Changing a minibinder against a Rhodobacterales NADPH-dependent FMN reductase-like domain-containing protein

Target sequence: MSQSRPVIHVILASVREVRLGAAIADWVMTQARTQTGLSVELVDLRDHPLPLFDEPHHPRSGKYTRETTKNWSAKVSEADGFVFITPEYNHAYPASLKNALDHLSAEWSGKPVGFVSYGGVAAGTRAVEALLPVIACFEMKPIMQQVNIPFVGAAVVDGVFRAGDVQVQAAEAMFASLAKALGAASD

Starting binder sequence: SVSDANKKKLLEVMREYFGYELTEQEIQNVADFALNNGYLDAAGISKKDMVKMIRKILKKYGGDDDYV

Modelled complex:
Amino acid sequence: MSQSRPVIHVILASVREVRLGAAIADWVMTQARTQTGLSVELVDLRDHPLPLFDEPHHPRSGKYTRETTKNWSAKVSEADGFVFITPEYNHAYPASLKNALDHLSAEWSGKPVGFVSYGGVAAGTRAVEALLPVIACFEMKPIMQQVNIPFVGAAVVDGVFRAGDVQVQAAEAMFASLAKALGAASD
Amino acid sequence: SVSDANKKKLLEVMREYFGYELTEQEIQNVADFALNNGYLDAAGISKKDMVKMIRKILKKYGGDDDYV
């Protein structure tokens, strides 16, 4: 098919070497392959090292001075929507994700965003709640069908996340909602 | 089934004993974990034993401050 599908970037937020997020991302990408109406790409923030935000101009101006910012802008501009894969760090999300968000402005605006959160009993949901004001500032469109993964330490065995039916169904609903928001086929 | 009936009882126990510290969704997360991992397969699990089970699960697996 020559017609281009909407592009979703699955952003892997944690950058710690010992993160469990890599196993979660592998599973999310497997689920994404079942969505024939979307083009889904993994964007691992470990592969996109940004310095702490220190651009002289407000990102709203689009006047980026650093090559790292320009490269990140070009990357994010490719996406029509996002999925953020995030753990809970200190009742919030990792600093790496905030820094990536803060570097840009228009590149986020108006785009739908889904969430895959993971953690202990709270399943990373406090990280998502902390993101919502940030999402609102960028005028992004949060997808209400989230994937929330509780007790993640018990579910990752030898680097492989063993999802239950609830997680599989939640991922299907999340991607279907993303496809609908972008006017794409969901299946 | 015995385990499905035990899940309903566990939810009631959790609301009674843990409702001040856990949200309804967190309570559901514990109950699902217990069901899916065989904690609720036996008949006759007392309320007291359910409280002990919940505390063990939360202590071993439930931490949200682990930087995962």

All structures and binding effects described here come from computation, and none has been measured.

Problem: The starting binder is the first reference. In its helix 2, Asn29 hydrogen-bonds to the backbone of target Val121 and touches Pro150, while Phe33 rests on target Phe151 and Ala154. What does p.Asn29Tyr + p.Phe33Tyr do?

Solution: The pair is predicted to be neutral, so the reference stays. Tyr29 trades the hydrogen bond for contact with target Ala123, and Tyr33 keeps the same partners. Gains and losses may cancel.

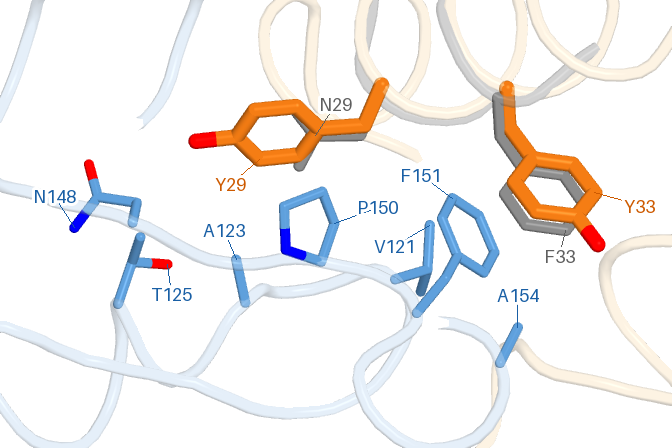
p.Asn29Tyr + p.Phe33Tyr near target Val121, Pro150 and Phe151, with old side chains gray, new ones orange and target residues blue. Dashes in these pictures mark polar contacts in a single prediction; the text counts only contacts that most of the models share.

Problem: Also in binder helix 2, Glu26 lies against target Val121 and Ala122, and Val30 against Phe151. How does p.Glu26Arg + p.Val30Leu fare?

Solution: The modelled interaction gets much weaker. The mutant cannot be placed reliably, so contacts offer no explanation.

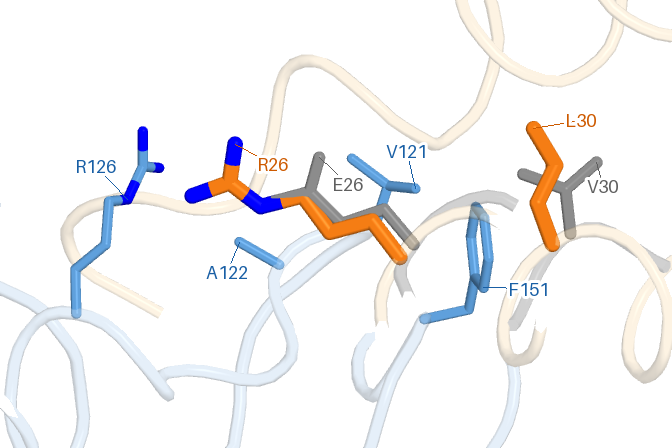
p.Glu26Arg + p.Val30Leu with target Val121, Arg126 and Phe151.

Problem: Binder loop residue Tyr20 has no lasting target contact. Val68, ending the binder's tail, pairs its backbone with target Leu20 and touches Leu20, Tyr118 and Val152. What follows from p.Tyr20Gln + p.Val68Tyr?

Solution: This mutant is predicted to be beneficial and becomes the reference. Tyr68 keeps those contacts and adds target Gly119 and Gly153, perhaps filling the site better. Gln20 makes no steady contact, though its contribution cannot be excluded.

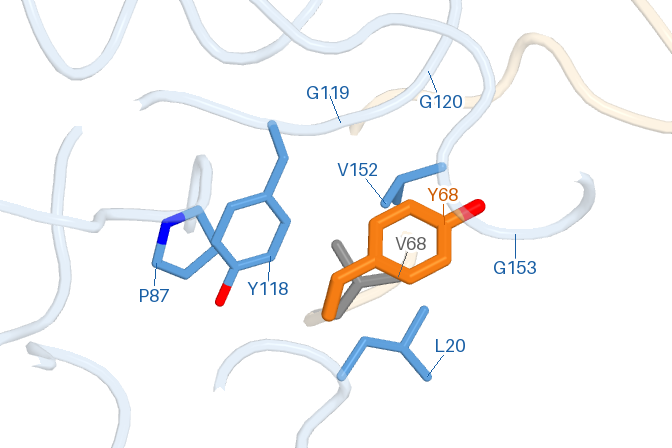
p.Val68Tyr among target Leu20, Tyr118, Gly119 and Val152.

Problem: Leu58, in binder helix 3, touches target Val121. The tail's Tyr67 sits against target Arg16, Tyr89 and Asn90, hydrogen-bonding to Asn90 and, through its backbone, to Arg16. What about p.Leu58Phe + p.Tyr67Lys?

Solution: Together they are predicted to destabilize the complex greatly. Phe58 still meets target Val121, but Lys67 keeps only the backbone bond, and binder Asp64 loses its bonds to target Val121 and Ala122. Losing the ring may loosen the tail.

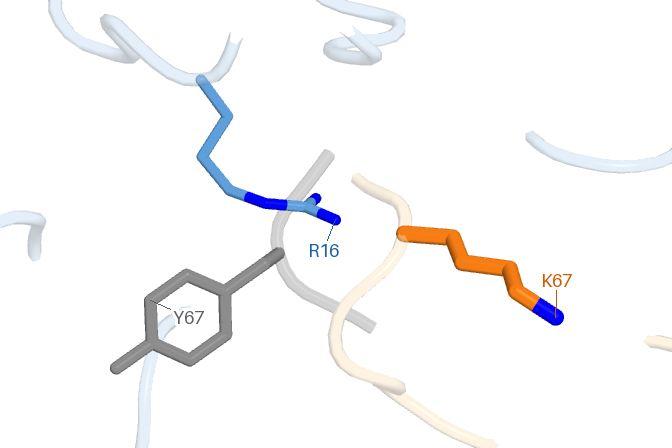
p.Tyr67Lys beside target Arg16, with the old binder overlaid on the new pose.

Problem: Binder loop residue Gly62 makes a backbone-to-backbone hydrogen bond with target Val121, and Tyr67 engages Arg16, Tyr89 and Asn90. What is expected of p.Gly62Ala + p.Tyr67Leu?

Solution: The prediction is strongly deleterious. The binder shifts, Ala62 loses its contact, Leu67 merely grazes other residues, and Asp64 loses its bonds to target Gly120 and Val121. Glycine may permit a backbone shape that alanine resists, but either change could be responsible.

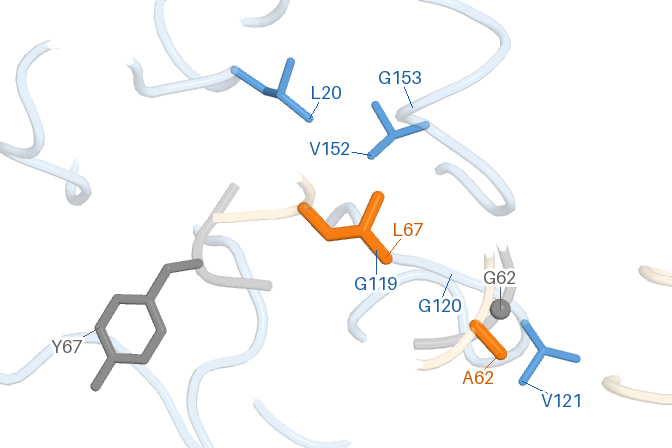
p.Gly62Ala + p.Tyr67Leu near target Leu20, Val121 and Val152, with the old binder overlaid on the new pose.

Problem: Val30 in binder helix 2 and Ile57 in helix 3 both touch target Phe151. How does p.Val30Gly + p.Ile57Tyr affect the complex?

Solution: A large destabilization is predicted. Gly30 hardly reaches target Phe151, while Tyr57 still contacts it. Glycine removes packing surface and tends to weaken helices, and tyrosine may be too bulky.

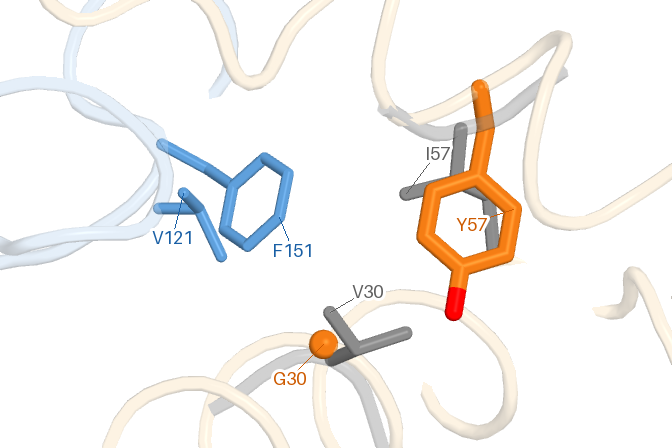
p.Val30Gly + p.Ile57Tyr around target Phe151 and Val121.

Problem: Binder Glu26 touches target Val121 and Ala122, while Tyr68 nestles among Leu20, Tyr118, Gly119, Val152 and Gly153. What happens with p.Glu26Arg + p.Tyr68Gln?

Solution: The modelled interaction weakens. Arg26 keeps its neighbours but brings positive charge near target Arg126. Gln68 retains only target Leu20 and Val152. Repulsion and reduced packing are both plausible causes.

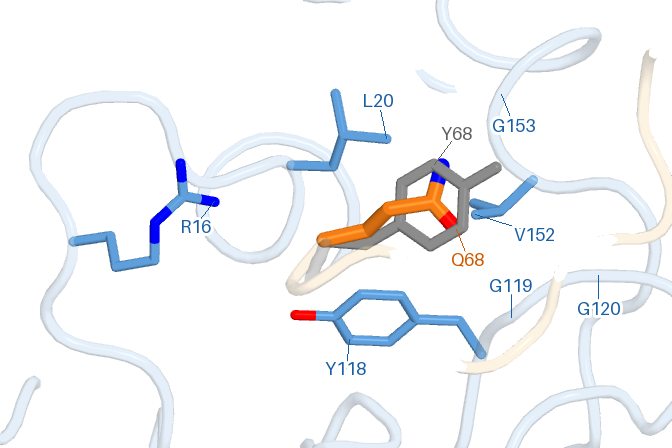
p.Tyr68Gln with target Leu20, Tyr118 and Val152.

Problem: Asn36 in binder helix 2 has no stable target contact, and loop residue Gly63 only brushes target Gly120. Does p.Asn36Lys + p.Gly63Arg matter?

Solution: It is predicted to stabilize the complex, and this mutant becomes the reference. Lys36 makes no steady contact and Arg63 still only brushes target Gly120, so contacts do not explain the gain.

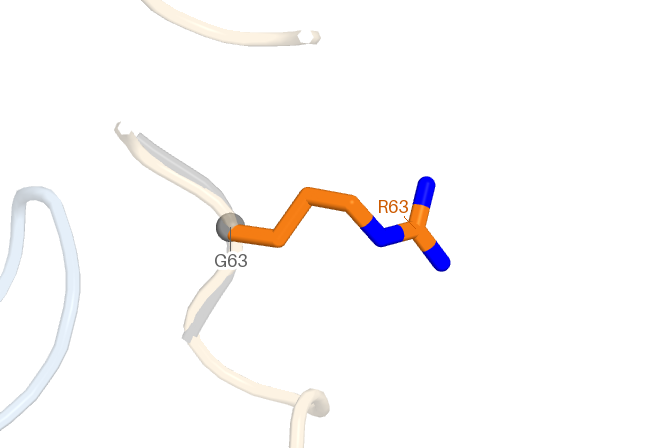
p.Gly63Arg, with no target residue close enough to draw.

Problem: In the binder's loop, Gly62 bonds to the backbone of target Val121 and Arg63 skims Gly120. What does p.Gly62Tyr + p.Arg63Tyr do?

Solution: Predicted binding is far weaker. Tyr62 reaches target Val121, Ala122 and Arg126, but the original backbone bond disappears and Tyr63 has no steady partner. The binder moves, and Asp64 loses target Gly120. As with alanine, a side chain at 62 may disturb the loop.

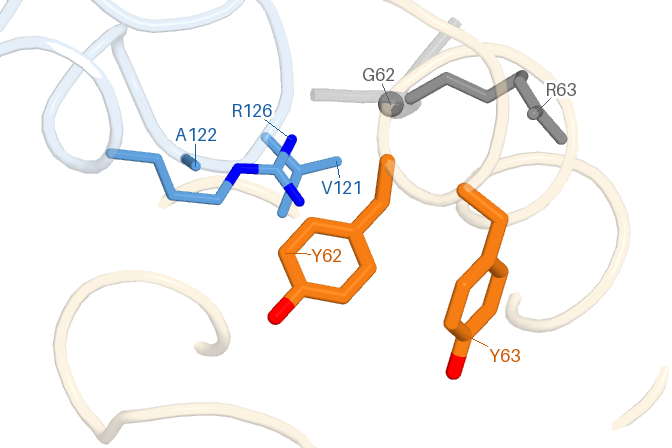
p.Gly62Tyr + p.Arg63Tyr near target Val121, Ala122 and Arg126, with the old binder overlaid on the new pose.

Problem: Ile57 in binder helix 3 rests on target Phe151, and the tail's Tyr67 on Arg16, Tyr89 and Asn90. How does p.Ile57Arg + p.Tyr67Arg compare?

Solution: It is predicted to be highly deleterious, despite a new salt bridge from binder Glu26 to target Arg126. Arg57 scarcely touches target Phe151, and Arg67 keeps only the backbone bond to Arg16. Flexible, charged chains seem poor replacements for these packing residues.

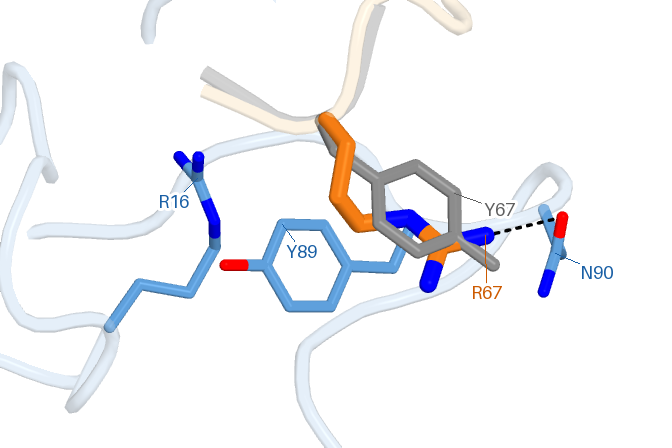
p.Tyr67Arg beside target Arg16, Tyr89 and Asn90.

Problem: Binder loop residue Asp64 hydrogen-bonds to the backbone of target Gly120, Val121 and Ala122 and forms a salt bridge with Arg126, close to the like-charged Glu88. Binder Asp66 grazes target Arg16. What comes of p.Asp64Glu + p.Asp66Asn?

Solution: The changes are predicted to destabilize the complex. Glu64 keeps the backbone bonds but loses the salt bridge and presses against target Glu88, suggesting it is too long. Asn66 still grazes target Arg16, now without a complementary charge.

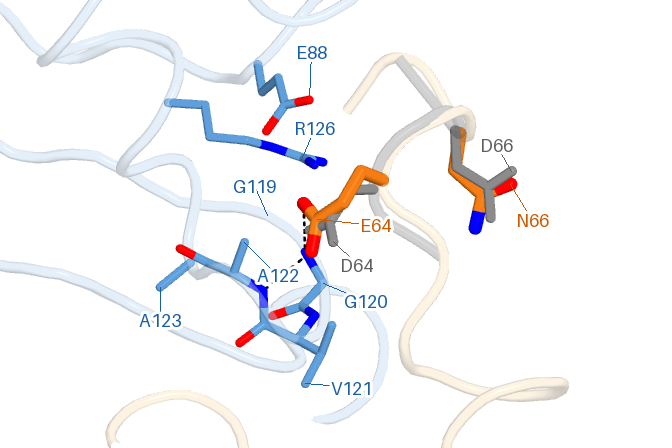
p.Asp64Glu + p.Asp66Asn with target Glu88, Gly120 and Arg126.

Problem: Phe33 in binder helix 2 covers target Phe151 and Ala154. Tyr68 contacts target Leu20, Tyr118, Gly119 and Val152. What is the effect of p.Phe33Leu + p.Tyr68Phe?

Solution: The modelled interaction becomes much weaker. Leu33 loses target Ala154, and Phe68 leaves its site for Arg16 and Tyr89. The tyrosine hydroxyl may help position the ring, although no hydrogen bond from it is seen.

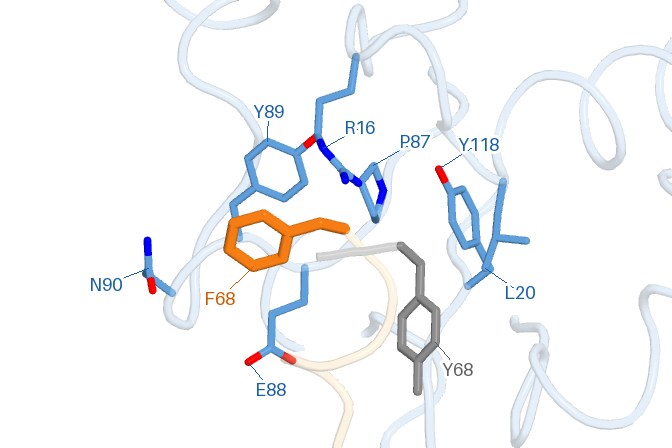
p.Tyr68Phe with target Arg16, Leu20, Tyr89 and Tyr118.

Problem: Binder Glu26 still lies on target Val121 and Ala122, and Tyr68 by Leu20 and Tyr118. What about p.Glu26Arg + p.Tyr68Phe?

Solution: A deleterious effect is predicted. Arg26 again approaches the positive target Arg126. Phe68 again moves to target Arg16 and Tyr89, apparently displacing binder Tyr67 toward Leu20 and Gly119. The repeated move suggests that phenylalanine rearranges the tail.

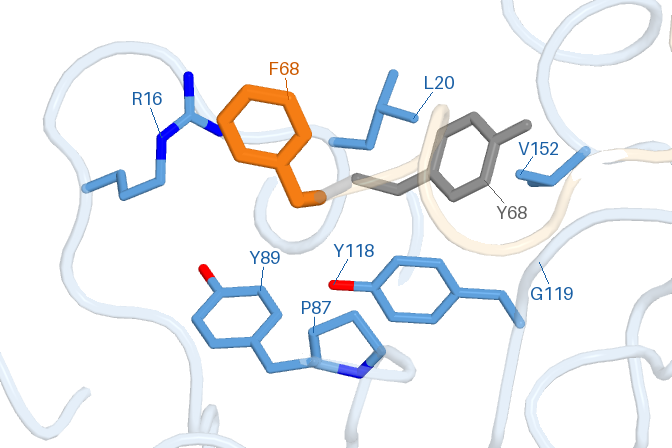
p.Tyr68Phe near target Arg16, Leu20 and Tyr89.

Problem: Binder Glu26 touches target Val121 and Ala122, while Asp64 grips the backbone from Gly120 to Ala122 and pairs with Arg126. How does p.Glu26Ser + p.Asp64Glu fare?

Solution: Modelled binding gets weaker. Ser26 exchanges its packing for a hydrogen bond to the backbone of target Val121. Glu64 once more keeps the backbone bonds without the salt bridge, which supports a preference for the shorter aspartate.

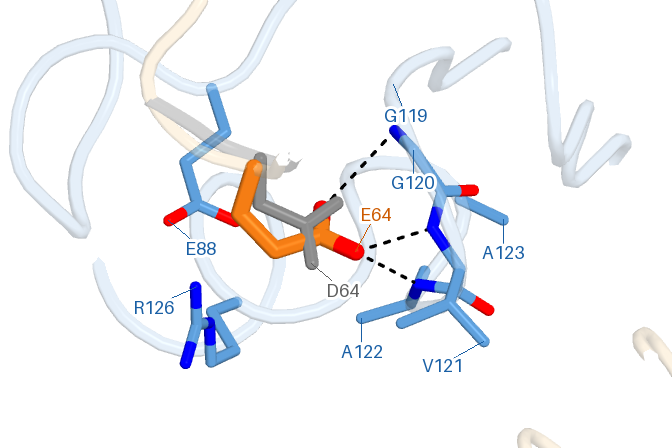
p.Asp64Glu among target Glu88, Val121 and Arg126.

Problem: Along binder helix 2, Glu26 meets target Val121 and Ala122, and Asn29 bonds to Val121 and touches Pro150. What does p.Glu26Val + p.Asn29Trp do?

Solution: The complex is predicted to be greatly destabilized. Both new residues settle on target Pro150 and Phe151, the hydrogen bond goes, and binder Phe33 loses Phe151. The added hydrophobic groups may compete with existing packing.

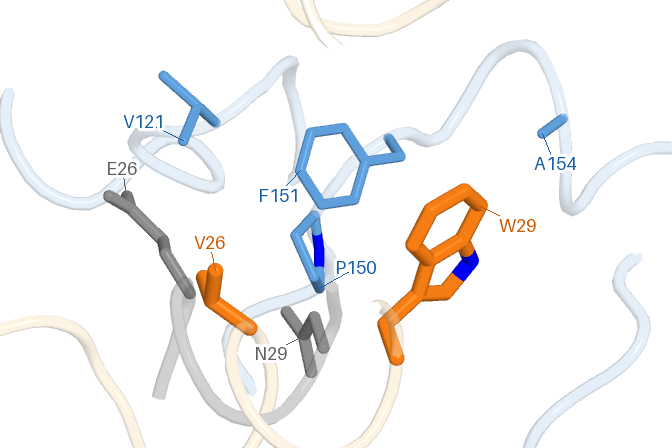
p.Glu26Val + p.Asn29Trp by target Pro150 and Phe151, with the old binder overlaid on the new pose.

Problem: Binder Arg63 lightly touches target Gly120, and Tyr68 contacts Leu20, Tyr118, Gly119 and Val152. What happens when p.Arg63Gly + p.Tyr68Val restores the starting residues?

Solution: The predicted effect is severely deleterious. Val68 loses target Gly119, while Gly63 grazes Gly120 as before. At least one of the residues removed evidently matters, though this small contact difference hardly explains the size of the loss.

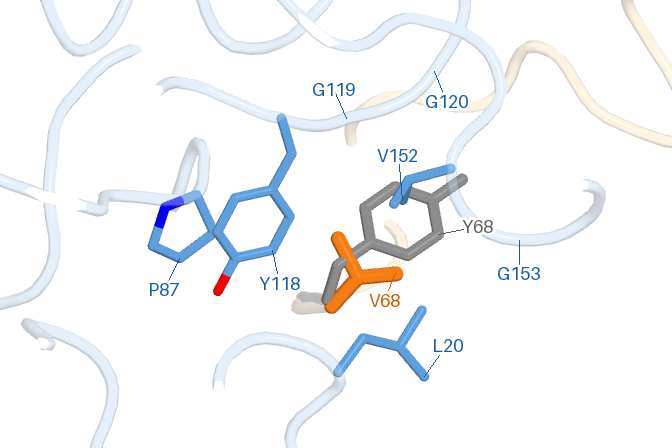
p.Tyr68Val with target Leu20, Tyr118 and Gly119.

Problem: Binder Glu26 and Asn29 both engage target Val121, with Ala122 and Pro150 as their respective other partners. What is expected of p.Glu26Tyr + p.Asn29Tyr?

Solution: The modelled interaction weakens sharply. Tyr26 bonds to target Val121 and spreads over Ala123, Asn148 and Pro150, while Tyr29 extends to Val166 and Gln167. Binder Gly62 loses its backbone bond and Asp64 its salt bridge. Since Tyr29 appeared in a neutral mutant, Tyr26 or crowding between the rings is the likelier cause.

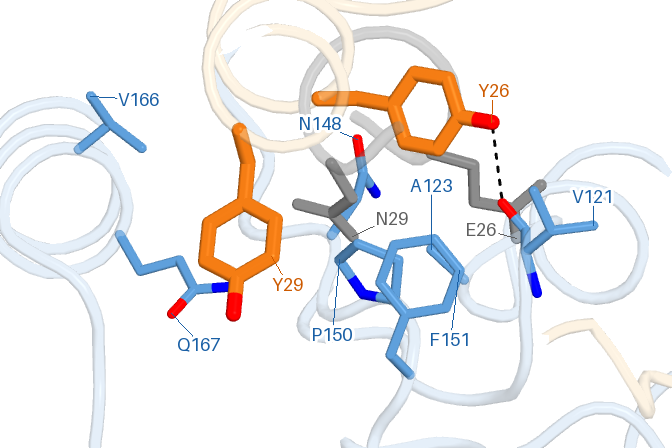
p.Glu26Tyr + p.Asn29Tyr near target Val121, Pro150 and Gln167, with the old binder overlaid on the new pose.

Problem: In binder helix 2, Asn29 bonds to target Val121 and touches Pro150, and Val30 rests on Phe151. How does p.Asn29Tyr + p.Val30Thr compare?

Solution: The pair is predicted to be beneficial, making this mutant the reference. Tyr29 gives up the hydrogen bond and lies on target Ala123 and Pro150. Thr30, shaped like valine, keeps Phe151. Binder Leu22 and Leu58 gain contact with target Val121 and Phe151 respectively, suggesting a snugger fit, though neither change is tested alone.

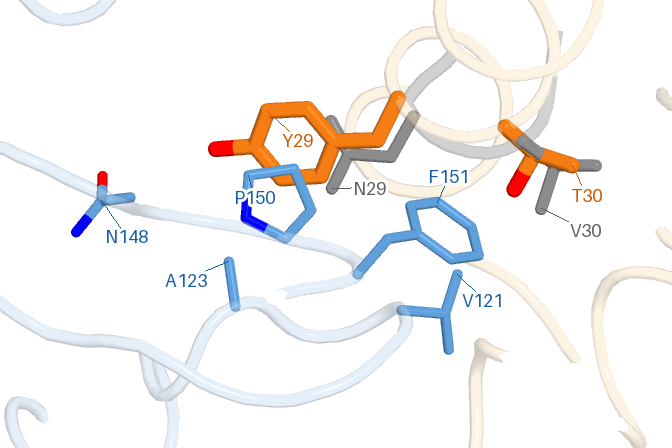
p.Asn29Tyr + p.Val30Thr with target Ala123, Pro150 and Phe151.

This last reference is the best design and is predicted to bind far better than the start, with a confidently modelled interface. It carries p.Tyr20Gln + p.Asn29Tyr + p.Val30Thr + p.Asn36Lys + p.Gly63Arg + p.Val68Tyr.

Final binder sequence: SVSDANKKKLLEVMREYFGQELTEQEIQYTADFALKNGYLDAAGISKKDMVKMIRKILKKYGRDDDYY

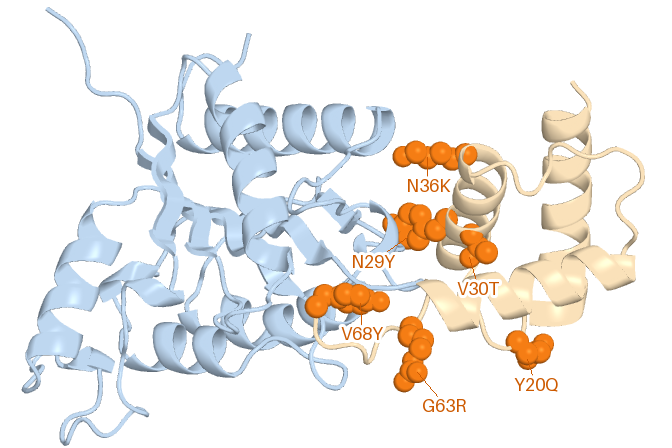
The final complex, with the target pale blue, the binder pale orange and side chains that differ from the start as orange spheres.

The predictions favor a binder that covers target Val121, Pro150 and Phe151 with closely fitted side chains: Leu22, Tyr29, a small branched residue at 30, an aromatic ring at 33, Ile57, Leu58 and Tyr61. They favor glycine at binder position 62 for backbone pairing, and aspartate at 64 to engage the backbone of target Gly120 to Ala122 and the charge of Arg126. In the tail, they favor tyrosine at 67 against target Tyr89 and Asn90, and at 68 against Leu20, Tyr118, Gly119 and Val152. Glu26 is worth keeping, as are Lys36 and Arg63, whose joint predicted benefit remains unexplained.

Because every change comes paired, the warnings are inferences. The predictions argue against positive charge at binder position 26, any side chain at 62, a longer acid at 64, replacing either tail tyrosine, and bulk that crowds the existing packing around target Phe151.